# Replacements in an antibody Fv against an AlpA family regulator

The target is an AlpA family phage regulatory protein from Xanthomonadales.

Target sequence: MSAAQNIPWEHRAIGAEEVGQILGLAPRTVLETVACRPDFPIRLTMRPATWVAGEVVEWRDRNRAGLPKGRKR

Starting Fv, with heavy (HC) and light (LC) chains each numbered sequentially: VH: QVQLVQSGAEVKKPGSSVKVSCKASGGTFTSYPIHWVRQAPGQGLEWIGRINPRYGTTNYNQKFKGRATITADKSTSTAYMELSSLRSEDTAVYYCARDAGPPKFTLDYWGQGTLVTVSS VL: QIQLTQSPSSLSASVGDRVTITCSASSSVSSIYWYQQKPGKAPKAWIYYTNNLESGVPSRFSGSGSGTDYTLTISSLQPEDFATYYCQQKRIYTSTFGGGTKVEIK

Co-folded model of the target and the binder:
Amino acid sequence: MSAAQNIPWEHRAIGAEEVGQILGLAPRTVLETVACRPDFPIRLTMRPATWVAGEVVEWRDRNRAGLPKGRKR
Amino acid sequence: QVQLVQSGAEVKKPGSSVKVSCKASGGTFTSYPIHWVRQAPGQGLEWIGRINPRYGTTNYNQKFKGRATITADKSTSTAYMELSSLRSEDTAVYYCARDAGPPKFTLDYWGQGTLVTVSS
Amino acid sequence: QIQLTQSPSSLSASVGDRVTITCSASSSVSSIYWYQQKPGKAPKAWIYYTNNLESGVPSRFSGSGSGTDYTLTISSLQPEDFATYYCQQKRIYTSTFGGGTKVEIK
């Protein structure tokens, strides 16, 4: 069996492209800005950079309420 | 090595509140969510809620929304669960448990449990 | 919220029996965890992601299922297996336990 098919989505390791889809940002913007923040989820892997999907969503939901100052108005 | 030590048993009157502590040792406190689970005498496990100490985010079983408050103190590596407006049916053993995170996300270490008795 | 219904709530069996415990979810879940609990002790992690045995769990235990219907099977019951077994599901923000199945000596 494939580990990816047997694992809940929120437990999956996701890369900058999927993080970008979750946050509404391009993958390059994710890597250059958001992923550098000290409060952003800890990486699971370095090459390629990945994160736990559920942690990214949790971070997003926390930051939606406060709408952190990104690059836009 | 990883150990969760809970505060001692409590006897409470209906309408009061209880706050149970869970001190973690042997690991990095902020790396692991802490769950709270209770078990009434002779009954099954009931999930109360969780906290992610790194982000401060909490989630609750809807049954306990408005009555349960889960907090964490990073400086003491201690999680707390407070339950207000106590009733006799809140009599239970209250457990804290560590979420292992990736790759398994199991509740891998459990505290010894705290008996809370609510009686008039 | 997802409800997990375990069946049976209790059973009596003899050493050597094949035992099957079910866990039915009110809506589809990706996988189920199983925990073993003996009287007076905290639960122990037993099976993760439906069918993966935790370290130290004997190979007579197995898990299966998908969607809403999951099982834990003990192929040949041993004296140390008399315990209560709980299923658990985890979603993005919440979790639920089943009501438990108590396995007793006959």

All structures and binding effects described here are computed rather than measured.

## HC T57D and LC Y49H

Under HC T57D and LC Y49H, predicted affinity falls sharply. In the starting design, HC T57 hydrogen-bonds to target E58 and rests against R62, while LC Y49 covers target I7 and P8 and hydrogen-bonds to H11. Aspartate may repel target E58, and histidine may lack tyrosine's reach, but the variant cannot be placed reliably.

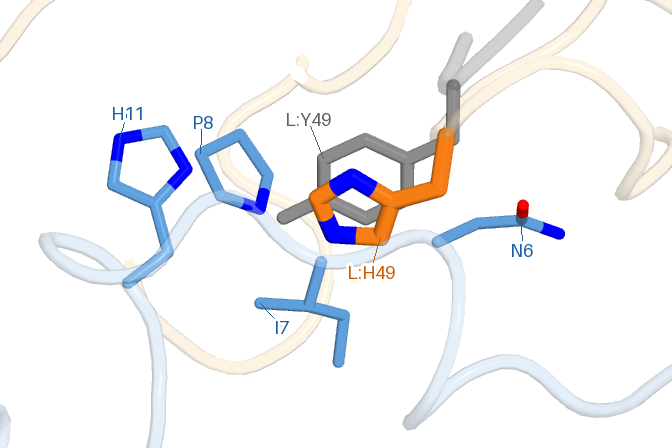
LC Y49H near target I7, P8 and H11, with the old side chain gray, the new one orange and target residues blue. Dashes in these pictures mark polar contacts in a single prediction; the text goes by what most predictions agree on, which may be fewer bonds.

## HC R54M, LC Y49S and LC Y93R

Given HC R54M, LC Y49S and LC Y93R, the variant is expected to bind less well than the working design, still the starting Fv. Its binding mode is uncertain. Serine probably forfeits the ring's packing against target I7 and P8. HC R54 originally touches target I42, whereas LC Y93 only grazes the surface.

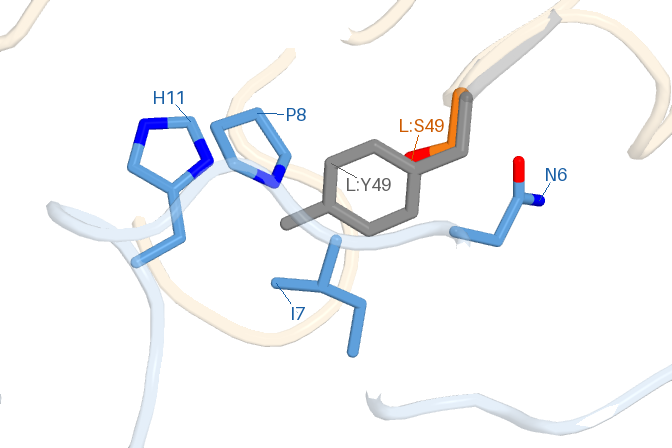
LC Y49S, overlaid on the earlier pose, near target I7, P8 and H11.

## HC P33H, LC I92L and LC S95L

For binding, HC P33H, LC I92L and LC S95L are predicted to be beneficial, and this variant becomes the working design. HC H33 hydrogen-bonds to target E55, where proline offers no donor. Nearby, HC N52 also bonds to target E55, and HC Y55 engages the target's D39 backbone and W59. LC 92 trades packing against target E10 for a backbone hydrogen bond, while LC 95 remains without lasting contact. The polar network plausibly explains the gain, although no replacement is isolated.

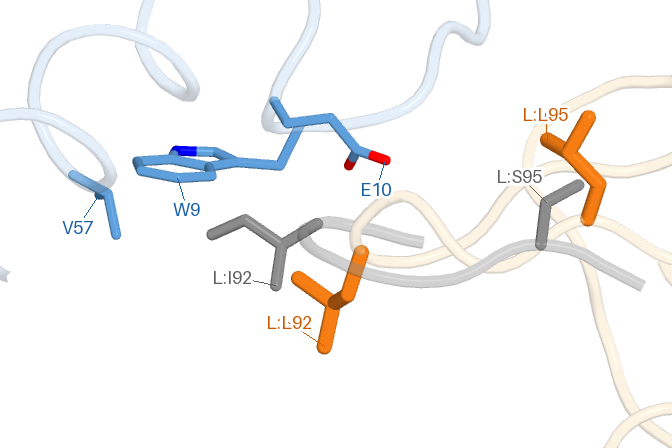
LC I92L and LC S95L with target W9, E10 and V57.

## HC R50N, LC S30T and LC Y49F

The expected effect of HC R50N, LC S30T and LC Y49F is much weaker binding. No dependable complex emerges, but neutral asparagine cannot keep the salt bridge from HC R50 to target E58, and phenylalanine lacks the hydroxyl that bonds to target H11. Threonine also adds bulk where LC S30 meets target I7 and P8.

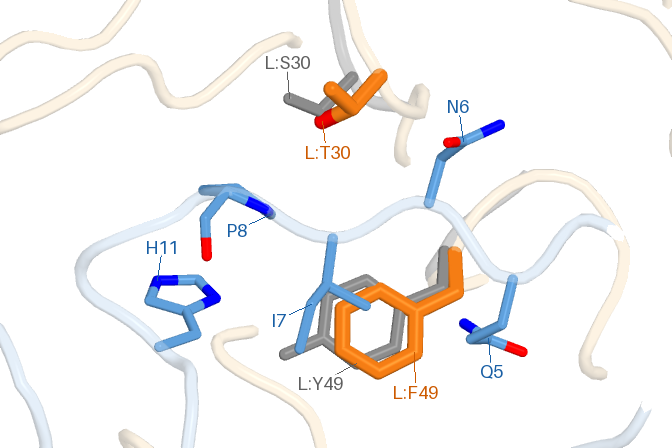
LC Y49F and LC S30T, overlaid on the earlier pose, near target I7, P8 and H11.

## LC K90S and LC Y93F

Under LC K90S and LC Y93F, modelled affinity goes up, and both are carried forward. LC K90 contacts target H11, whereas the smaller serine hydrogen-bonds to target E10. LC Y33 now lies against target H11, the LC R91 backbone bonds to target E10, and LC S30 bonds to the target I7 backbone. LC F93 retains its packing but loses a hydrogen bond to the target G54 backbone. Removing the long lysine may let the light chain settle more closely.

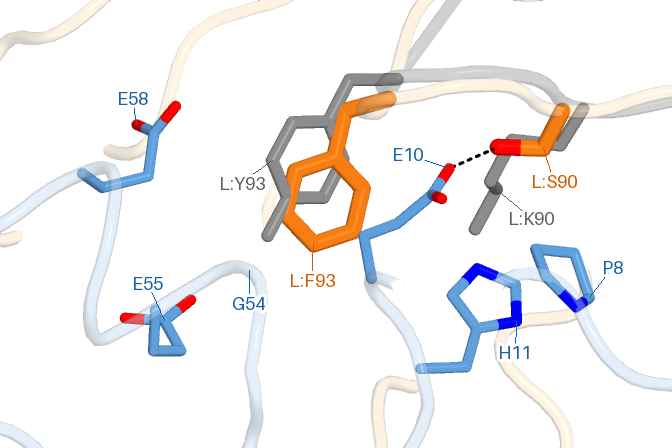
LC Y93F and LC K90S with target E10, H11, G54 and E58.

## HC Y55D, HC T57F and LC S31D

Given HC Y55D, HC T57F and LC S31D, binding is expected to fall far short of the working design's. The original side chains hydrogen-bond to the target's D39 backbone, E58 and N6 backbone, respectively. Neither aspartate nor phenylalanine supplies an equivalent donor, and HC D55 would face an acidic patch. The new geometry is unresolved.

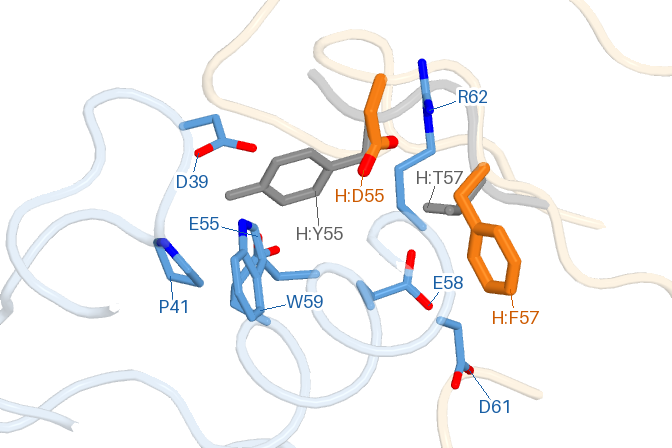
HC Y55D and HC T57F, overlaid on the earlier pose, near target D39, E58, W59 and R62.

## HC H33I, HC F105K and LC S90R

For binding, HC H33I, HC F105K and LC S90R are predicted to be very harmful, leaving no credible docking arrangement. Isoleucine cannot keep the hydrogen bond to target E55, and lysine puts a charge where HC F105 lies against target H11 and V52. Arginine may crowd the site where LC S90 bonds to target E10.

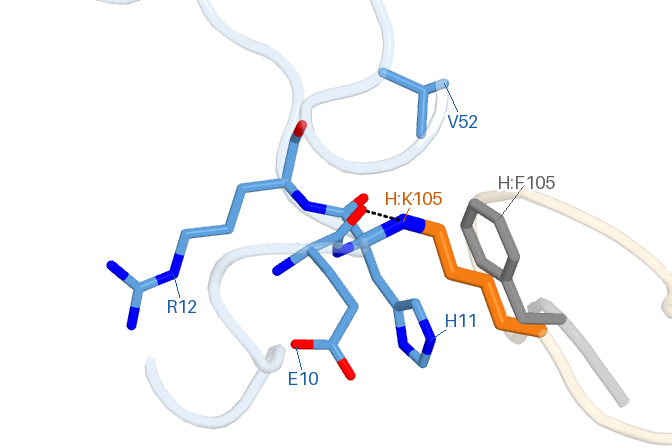
HC F105K near target H11 and V52.

## HC G101I and LC F93Y

The expected effect of HC G101I and LC F93Y is neither stronger nor weaker binding, so the working design stands. HC 101 makes no persistent contact either way. The restored hydroxyl bonds to target E55 and HC Y55 gains packing against target E58, but HC R54 leaves target I42 and LC Y33 leaves target H11. These changes may cancel.

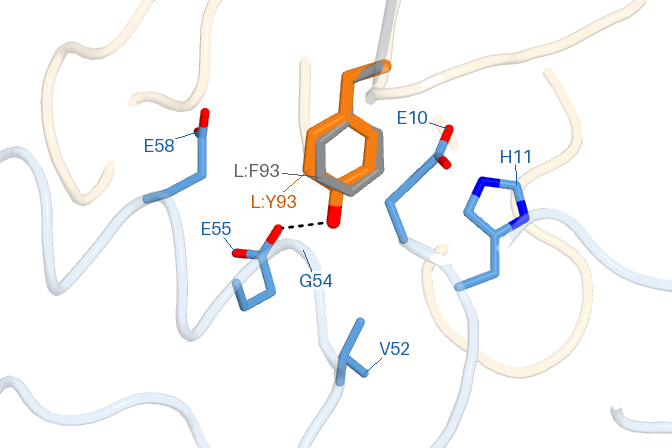
LC F93Y near target E10, G54, E55 and E58.

## HC Y55L, HC K104Q and HC F105Q

Under HC Y55L, HC K104Q and HC F105Q, computed affinity drops steeply, and the Fv has no well-defined placement. Polar glutamine is probably a poor substitute for the HC F105 ring against target H11 and V52. Leucine cannot keep tyrosine's bond to the target D39 backbone, while HC K104 has no stable contact to lose.

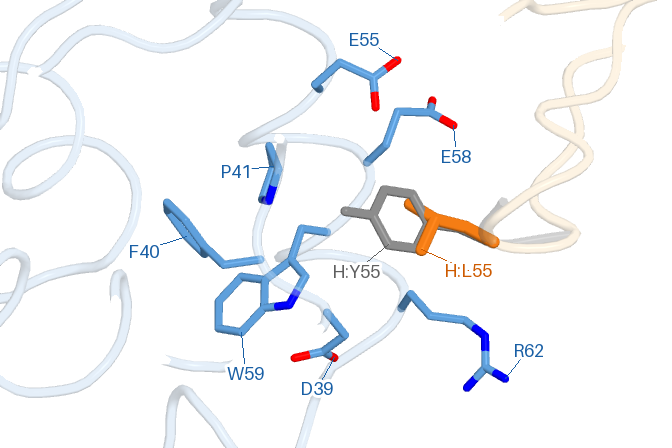
HC Y55L, overlaid on the earlier pose, near target D39, W59 and R62.

## HC Y55I and HC P102I

Given HC Y55I and HC P102I, the variant is expected to roughly equal the working design in binding, and it is not retained. HC I55 loses the bond to target D39 but packs against P41, E55 and W59. HC 102 shifts from target L44 and V52 to A13 and L44. LC S30 and LC S31 lose their bonds to the target backbone, so added nonpolar contact may offset polar losses.

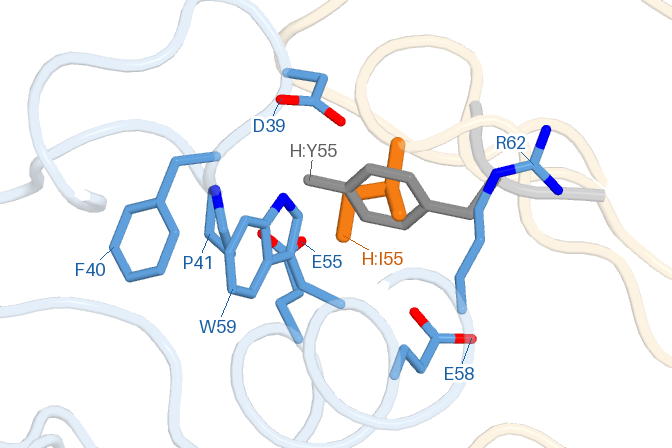
HC Y55I near target D39, P41, E55 and W59.

## HC R50N, HC T57H and LC S31F

For binding, HC R50N, HC T57H and LC S31F are predicted to be strongly detrimental. The heavy-chain changes remove the salt bridge to target E58 and alter one of its hydrogen-bond partners, while phenylalanine cannot reproduce serine's bond to the target N6 backbone. Without a trustworthy structure, these causes remain inferred.

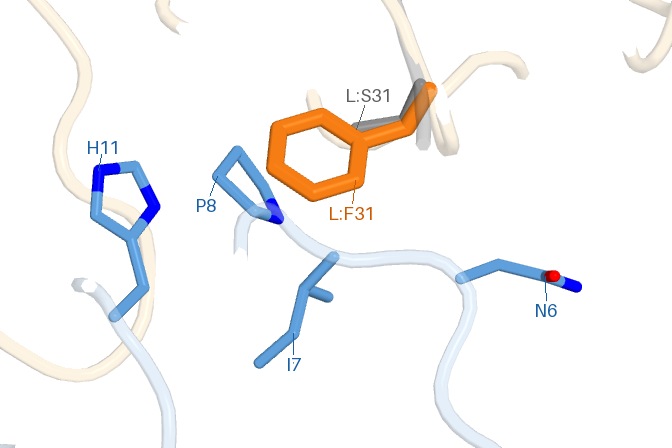
LC S31F, overlaid on the earlier pose, near target N6, I7 and P8.

## HC T57S, HC P102A and LC F93Y

The expected effect of HC T57S, HC P102A and LC F93Y is stronger binding, and all three enter the working design. LC Y93 bonds to target E55, and HC Y55 gains packing against target E58. However, HC S57 touches target E58 without threonine's hydrogen bond, HC A102 only skims target L44 and V52, and HC R54 leaves target I42. LC F93Y brings no net gain alongside HC G101I, so the smaller heavy-chain residues may contribute, but the contacts do not show how.

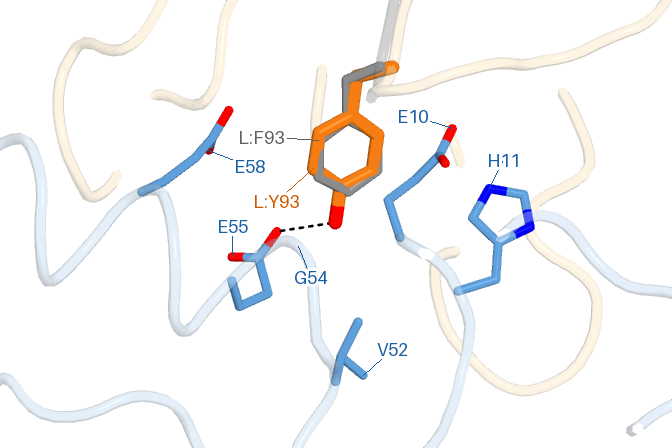
LC F93Y with target E10, G54, E55 and E58.

## HC R54F and LC Y93L

Under HC R54F and LC Y93L, predicted affinity declines greatly, with no convincing bound orientation. HC R54 hydrogen-bonds to the backbone of target P38 and F40, which a phenyl ring cannot do. Leucine lacks the hydroxyl for target E55 and probably covers E10, G54 and E58 less well.

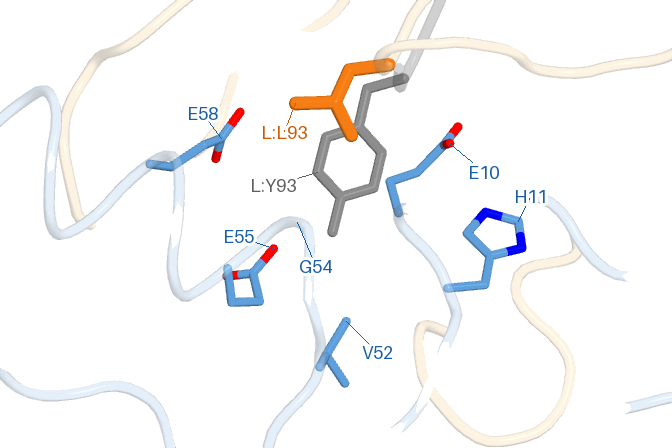
LC Y93L, overlaid on the earlier pose, near target E10, G54, E55 and E58.

## HC S57N, LC S30I and LC S90Y

Given HC S57N, LC S30I and LC S90Y, the variant is expected to bind far more weakly than the working design. The serines sit against target E58, I7/P8 and E10, respectively. Larger side chains may crowd these sites and break the light-chain hydrogen bonds, although the model is too uncertain to confirm this.

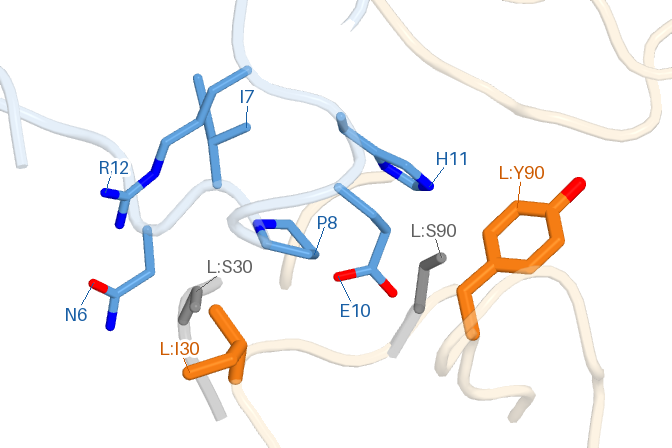
LC S30I and LC S90Y near target I7, P8, E10 and H11.

## HC R50L, HC R54K and LC S31D

For binding, HC R50L, HC R54K and LC S31D are predicted to be highly damaging, and no clear binding mode remains. Leucine cannot form the salt bridge to target E58. Lysine keeps the charge but may not span the target's P38 and F40 backbone as arginine does, and aspartate may lose the bond to target N6.

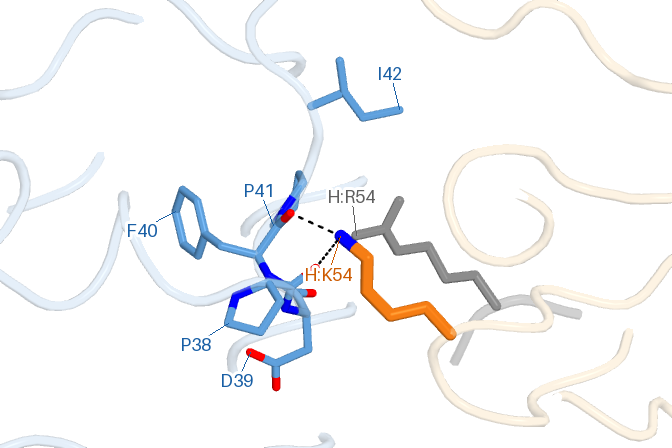
HC R54K near target P38, D39 and F40.

## Combined replacements

The best design carries HC P33H, T57S and P102A with LC K90S, I92L and S95L. It is predicted to bind far better than the starting Fv, with moderate confidence in the modelled interface.

Final sequence: VH: QVQLVQSGAEVKKPGSSVKVSCKASGGTFTSYHIHWVRQAPGQGLEWIGRINPRYGSTNYNQKFKGRATITADKSTSTAYMELSSLRSEDTAVYYCARDAGAPKFTLDYWGQGTLVTVSS VL: QIQLTQSPSSLSASVGDRVTITCSASSSVSSIYWYQQKPGKAPKAWIYYTNNLESGVPSRFSGSGSGTDYTLTISSLQPEDFATYYCQQSRLYTLTFGGGTKVEIK

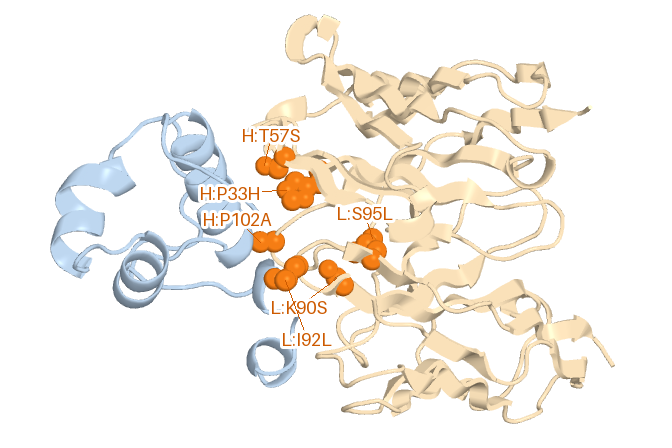
The final complex, with the target pale blue, the Fv pale orange and side chains that differ from the start as orange spheres.

The predictions favor hydrogen-bond donors and positive charge facing target E55 and E58, supplied by HC H33, HC R50, HC N52 and LC Y93. They also favor donors for the target's loop backbone: HC R54 at target P38 and F40, and LC S30 and S31 at target I7 and N6.

Aromatic rings appear to suit LC 49 and HC 105 around target H11, and LC 93 against target E10 and G54. HC 55, beside target W59, accepts tyrosine or, alongside HC P102I, isoleucine. Small hydroxyl-bearing residues are favored at LC 90 and HC 57.

The models disfavor variants that remove the HC R50 salt bridge, replace LC Y49 or HC F105, put aspartate at HC 55, HC 57 or LC 31, or add bulk at the interface serines. Because every variant combines replacements, each of these preferences remains an inference.